Mutating a minibinder against RimI

The target was the ribosomal protein S18 acetylase RimI: MEFRIATAADIPGMSRVRFAVQENQLSDPSLVTPENYREMIGEKGAGWVCAVAGEVVGFSIVDLTEANVWALFVDPTYAGRGIGRKLHDEMLAWSLAQGQQHLWLSTDSGTRAEAFYRKAGWQQTGTAPNGEVRFELSLPAWSSRFQAAE

The starting binder was: QDDDDDDDDDDMQLIIAVARLIAAINSEEDEEDIKEFLKQFERYLKRVRKSGGSRSLALSMLESFAKKSKDNPDAYDRFISLLKAFEKLVDQ

Modelled complex:
């Protein structure tokens, strides 16, 4: 498995993974264009991919202009391998390097995604306008979890 | 969205350490705080495997922020000095 910063060449693979996760949902998947990806991995933020045999199997994207986790998706056939956590942690570390203090996200309640974010230390702060659960995270507090005592 | 692999903990400690160091340099934190973050970065850099990819990711973060800092001479000089010191360690 290869973990690296996303580039524009990864956009078709990221789109494919997003569709693979969202295709079984009755929710209204956002219509996301290649230009949306370019803005996010360019001026608005950055992205990370996990590739296996040259194929993108997971990705994360942060939007620093909104302080928002814009995307975190792992191909369901690659679940259970720690890919989502590593993409999450790389994104947060990079955001901390940018000087970002807090991030937020929204996700559906009662899902594996909700459980993932709670386990990662995100705090529920309310409900987003679309009825999803809203989470927030302090990046300095999150990063202290990796500092070993001397 | 599954449990973390314990074998990757050193890799993430390195990435977190470089992120904190970069943030401290860019926010013009106190020299003592920057020295402490540098010690943590060096400690984890020595612990990770050369083939794991985390060293290369840490250096690419330093390169990216060095480029972004070209209009801040103090930050730029710090990033360039770090890059020179740690590229030798990665190549060993």
């Amino acid at each position: 498995m290869e973990f690296r910063i996303a580039t524009a060449a990864d956009i078709p693979g990221m789109s494919r993974v997003r569709f693979a996760v969202q295709e079984n949902q009755l929710s209204d998947p956002s219509l996301v264009t290649p230009e949306n990806y370019r803005e996010m991995i360019g001026e608005k933020g950055a992205g990370w991919v996990c590739a296996v045999a040259g194929e993108v199997v997971g990705f994360s994207i942060v939007d620093l202009t909104e302080a928002n986790v814009w995307a975190l998706f792992v191909d369901p056939t690659y679940a259970g391998r720690g890919i989502g956590r590593k993409l999450h942690d790389e994104m947060l570390a990079w955001s901390l390097a940018q000087g970002q203090q807090h991030l937020w996200l929204s996700t559906d309640s009662g899902t594996r995604a909700e459980a993932f974010y709670r386990k990662a230390g995100w705090q529920q702060t309310g409900t987003a306008p679309n009825g999803e659960v809203r989470f927030e995270l302090s990046l300095p507090a999150w990063s202290s979890r990796f500092q070993a005592a001397e | 969205q599954d449990d973390d692999d314990d074998d990757d903990d050193d890799d993430m400690q390195l990435i977190i350490a470089v992120a904190r160091l970069i943030a401290a340099i860019n926010s013009e934190e106190d020299e003592e705080d920057i020295k402490e973050f540098l010690k943590q970065f060096e400690r984890y850099l020595k612990r990770v495997r050369k083939s794991g990819g985390s060293r290369s990711l840490a250096l690419s973060m330093l390169e990216s922020f060095a480029k972004k800092s070209k209009d801040n001479p103090d930050a730029y000089d710090r990033f360039i000095s770090l890059l020179k010191a740690f590229e030798k360690l990665v190549d060993q």

All structures and changes in binding described here came from prediction, and none was measured.

The first mutant carried D3E, M12Y, A19S and N26D. Binder M12 had rested against target D89, E90 and F146, and binder A19 against target A93, L96 and A97. N26 had grazed target A97, and D3 had no steady partner. The set was computed to be strongly unfavorable, leaving no reliable binding pose. A bulky tyrosine or a polar serine may have disrupted the close packing.

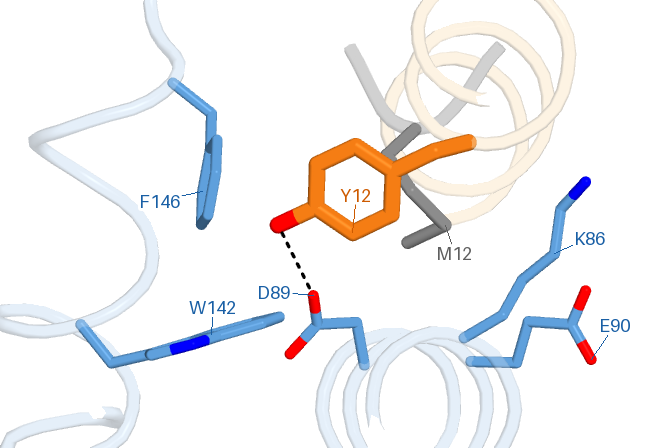
M12Y is shown near target D89, E90 and F146, with the old side chain gray, the new one orange and target residues blue. Each close-up shows one of several predicted models, with close polar atoms joined by dashes; the description keeps to bonds found in a majority of the models.

A19V and N26I were next made in the starting binder, changing two residues beside target A97. This pair was also computed to be highly unfavorable, and the binder could not be placed with confidence. Both replacements were hydrophobic, so perhaps the branched valine simply lacked room.

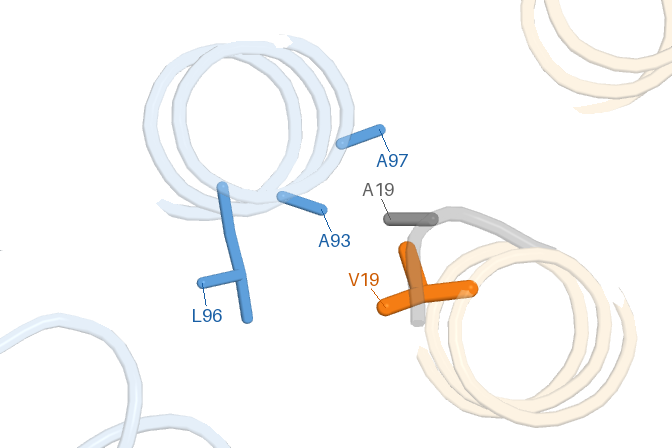
A19V is shown with target A93, L96 and A97.

E36N changed a residue without lasting target contacts, while its companion M61I changed one that brushed target A93, W94 and A97. The computed effect was very unfavorable, with no trustworthy complex. Isoleucine branches near the backbone and may not have fitted where flexible methionine did.

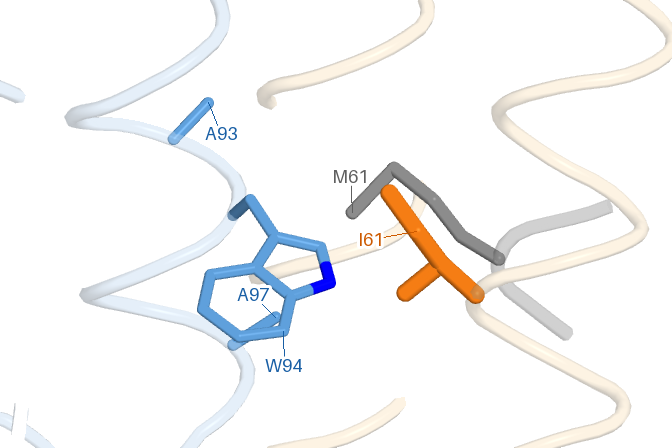
M61I appears beside target A93, W94 and A97.

Another mutant combined I16V, R20L, N26K and F65A. Binder I16 had packed against target A93, W142, S143 and F146, and R20 had hydrogen-bonded to target S143. N26 had grazed target A97, and F65 had covered target A97 and Q98. Together the mutations were computed to be roughly neutral, so the parent stayed. V16 lost target A93, L20 met target L96 and Q147, K26 remained peripheral, and A65 made no steady contact. Either the phenylalanine was dispensable or gains offset losses.

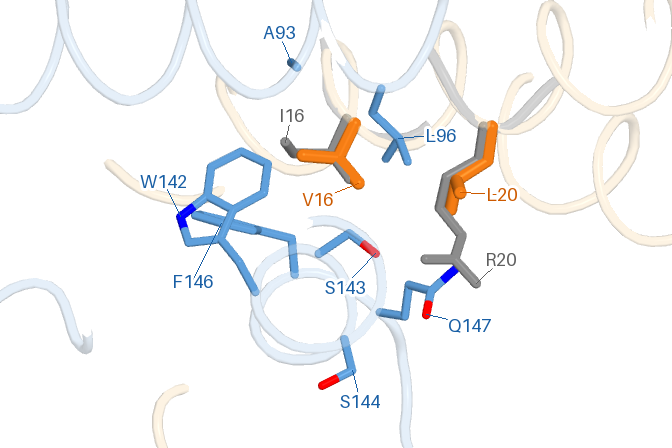
I16V and R20L are shown among target A93, L96, W142, S143, F146 and Q147.

N26K, S60F, F65A and K68R followed. Apart from F65, the old residues had made only glancing contacts: N26 with target A97, S60 with target I5, and K68 with target W94 and Q98. This mutant was computed to be favorable and became the parent. F60 packed against target I5, A46 and W94, and R68 against target Q98, while K26 and A65 touched only lightly. Binder S64 gained a hydrogen bond to target W94 and binder L57 reached target W48, although binder Q13 and A23 lost packing. An aromatic ring filling a hydrophobic patch was the likeliest benefit, but S60F was not tested alone.

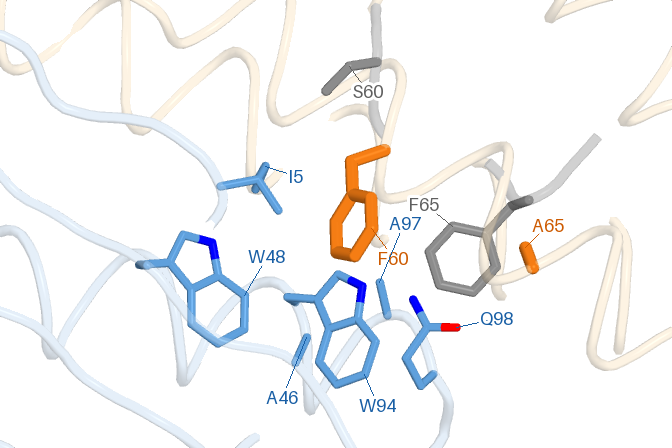
S60F and F65A are shown with target I5, A46, W48, W94, A97 and Q98.

The new parent received G52A, L57A, M61E and R68Y. G52 had no steady partner, L57 had leaned on target W48 and E90, M61 on target A93 and W94, and R68 on target Q98. The combination was computed to be strongly unfavorable, and no dependable pose emerged. Shortening the leucine probably removed packing, and glutamate would have brought a charge onto a nonpolar surface.

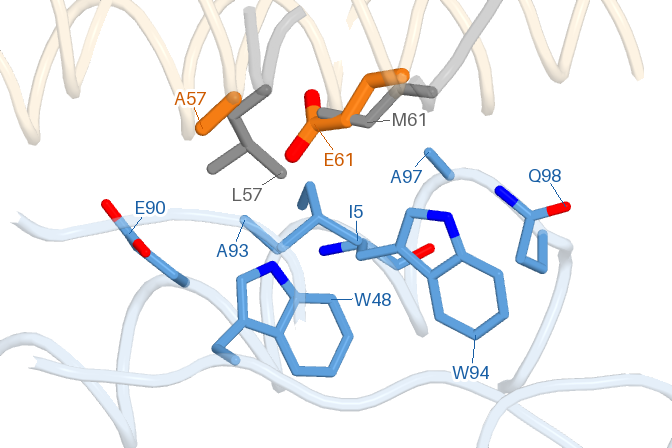
M61E and L57A appear near target W48, E90, A93 and W94.

I16N and F60L altered the binder's contacts with target W142 and F146 and with target I5, A46 and W94, respectively. They were computed to be very unfavorable, without a convincing bound arrangement. A polar asparagine and a smaller leucine may have weakened both hydrophobic patches at once.

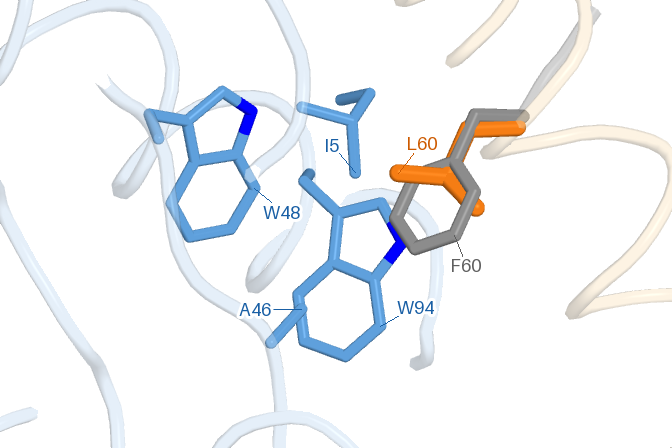
F60L is overlaid on the parent's pose beside target I5, A46, W48 and W94.

F60Y and R68M changed the ring lying on target I5, A46 and W94 and the arginine against target Q98. The result was computed to be unfavorable. Y60 kept only target I5, M68 merely skimmed target Q98, and binder S64 lost its hydrogen bond. Tyrosine's hydroxyl may have displaced the ring, though losing the arginine could also have mattered.

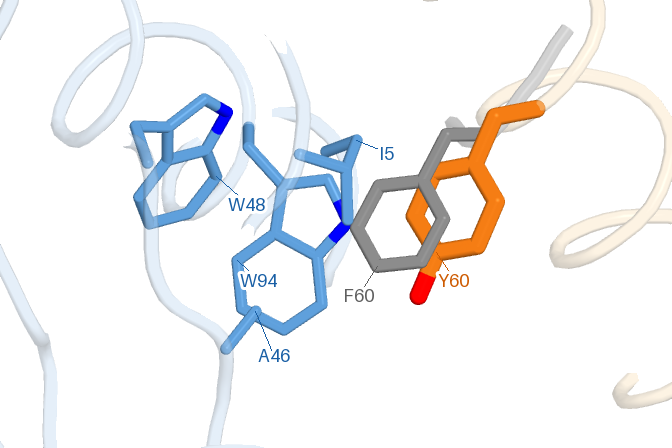
F60Y is shown with target I5, A46, W48 and W94.

K26R and R68K each exchanged one positive residue for another. K26 had brushed target A97, Q98 and G99, and R68 had rested on target Q98. The exchange was computed to be unfavorable. R26 hydrogen-bonded to the target backbone at A97 and Q98, and K68 to target Q98, but binder F60 lost target A46 and binder S64 lost its bond to target W94. The new bonds, which would compete with water, may not have repaid the poorer fit nearby.

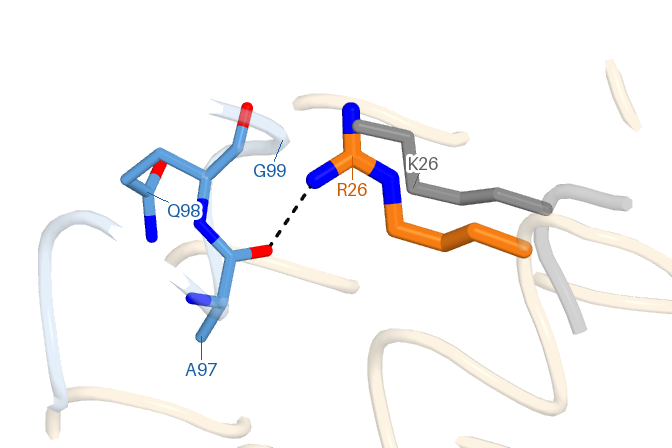
K26R appears beside target A97, Q98 and G99.

D11N, Q13L, I16D and A65V came together. D11 had grazed target K86, and A65 target Q98. Q13 had hydrogen-bonded to the backbone of target F146, and I16 had lain against target W142 and F146. The computed outcome was highly unfavorable, with no reliable pose. Burying aspartate against aromatic rings was probably costly, and leucine's side chain could not form hydrogen bonds.

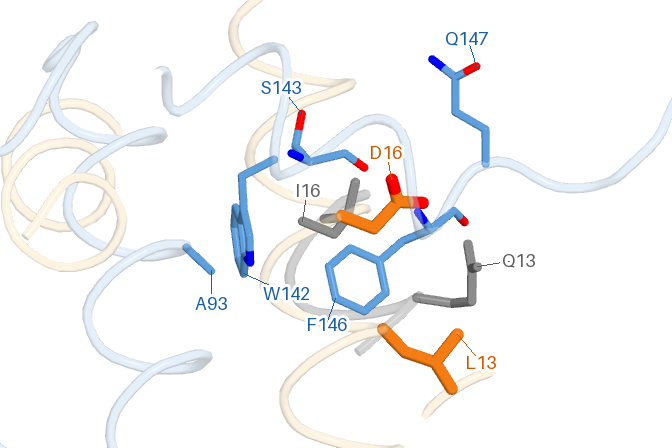
I16D and Q13L are overlaid on the parent's pose near target W142, S143 and F146.

The next mutant contained I15M, R20Y, M61L and R68G. I15 and M61 had both contacted target A93, with M61 also on target W94. R20 had skimmed target S143 and Q147, and R68 had met target Q98. These mutations were computed to be strongly unfavorable, leaving the binder's placement uncertain. Altered side-chain shapes or a helix-weakening glycine could have been responsible.

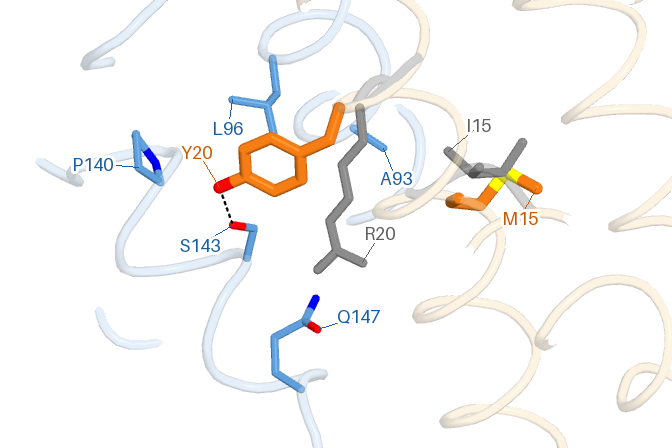
R20Y and I15M are shown with target A93, L96, S143 and Q147.

A19G, I22L, A65W and R68K changed two residues packed against target A97 and two beside target Q98. The set was computed to be very unfavorable and gave no credible complex. Glycine may have loosened the first helix, or tryptophan may have crowded the interface.

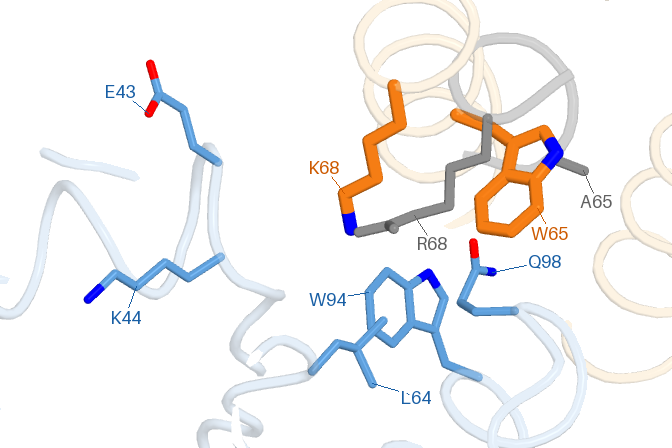
R68K and A65W appear near target E43, K44, W94 and Q98.

I22K was paired with F60L, replacing the isoleucine on target A97 and the ring on target I5, A46 and W94. The pair was computed to be highly unfavorable, again without a dependable pose. Both mutants containing F60L fared badly, suggesting that the ring mattered, but each also made a hydrophobic contact residue polar or charged.

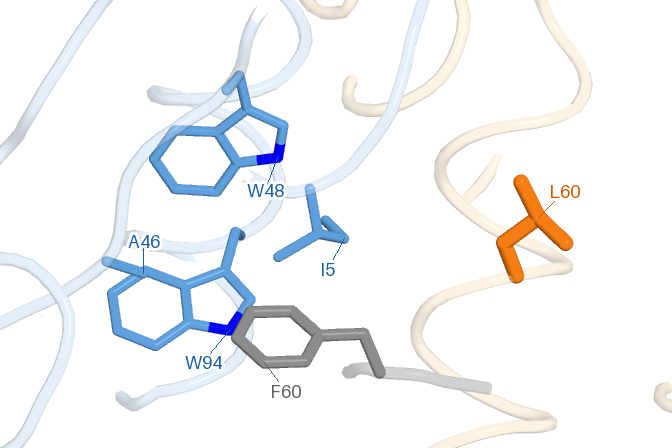
F60L is laid onto the parent's pose with target I5, A46, W48 and W94.

D6Q and Q40K replaced two residues lacking steady target contacts. They were computed to be about neutral and were not kept. K40 formed a salt bridge with target E150, while binder R68 lost its packing on target Q98. A salt bridge to the end of the target chain, probably exposed to water, may have been worth little.

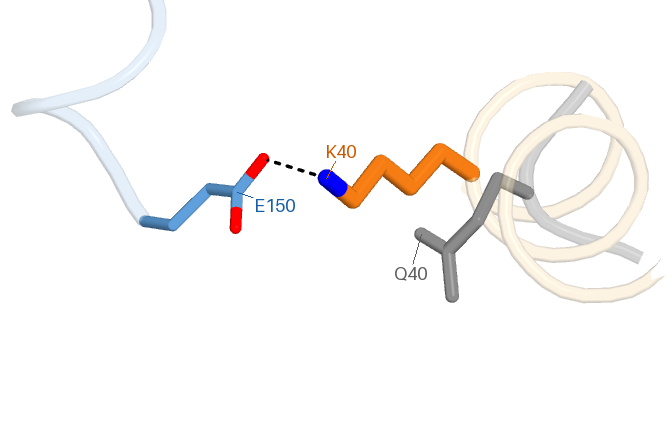
Q40K is shown with target E150.

R20H and G53E changed two light contacts, R20 with target S143 and Q147, and G53 with target F3. This mutant was computed to be strongly favorable and became the parent. H20 packed against target L96 and hydrogen-bonded to target S143. E53 lay on target F3 and formed a salt bridge with target K86, despite the nearby negative charge of target E90. Binder M12, Q13 and I16 also gained packing. Each new side chain combined packing with a polar interaction, which plausibly explained the gain, though their shares could not be separated.

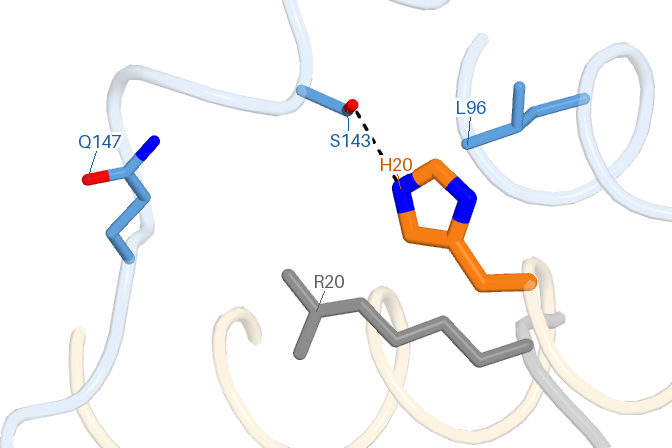
R20H appears with target L96, S143 and Q147.

That parent received E28Q in a loop and A85I in the fourth helix, where neither old residue had steadily touched the target. The mutations were computed to be strongly unfavorable. Neither new residue engaged the target, yet binder D8 lost its salt bridge with target K86, and binder M12 and I16 lost some packing. The contacts did not explain how these mutations had so large an effect.

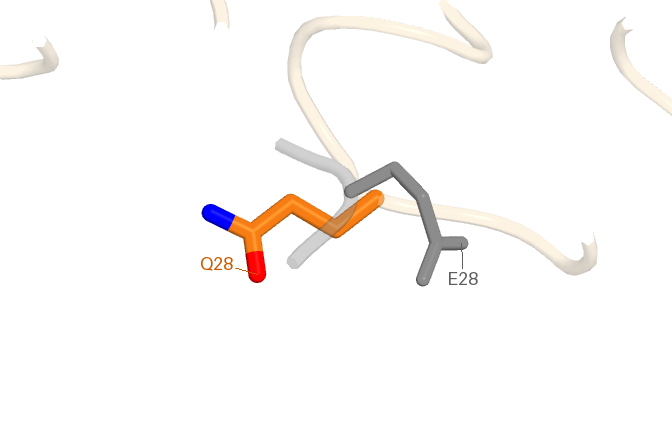
E28Q is shown with no target residue close enough to draw.

The best design overall carried R20H, N26K, G53E, S60F, F65A and K68R, and was computed to be far more favorable than the start, with a confidently predicted interface. Its sequence was: QDDDDDDDDDDMQLIIAVAHLIAAIKSEEDEEDIKEFLKQFERYLKRVRKSGESRSLALFMLESAAKRSKDNPDAYDRFISLLKAFEKLVDQ

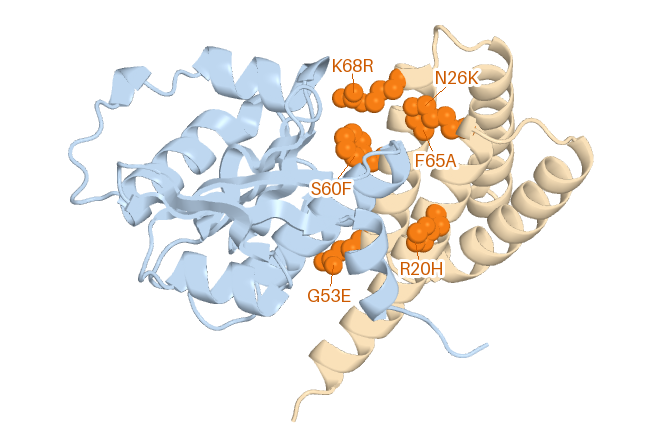
The whole final complex has the target in pale blue, the binder in pale orange and the mutated side chains as orange spheres.

The predictions favored a binder that covered two hydrophobic patches with its first and third helices. On the first, nonpolar M12 and I16 covered the region around target F146, while small A19 and hydrophobic I22 met target A97. On the third, aromatic F60 lay against target I5, A46, W48 and W94, flanked by nonpolar L57 and flexible M61. Polar binder residues surrounded this core: acidic D8 and E53 paired with target K86, H20 bonded to target S143, S64 bonded to target W94, and long R68 reached target Q98 and the backbone of target E43.

The predictions disfavored mutants with polar or charged residues at binder positions 16, 22 or 61, or with replacements for A19, F60, M61 or R68, although every such change came with others. Extra hydrogen bonds or salt bridges at the rim brought no predicted gain when existing packing was lost, and even mutations away from the interface could carry a large predicted cost.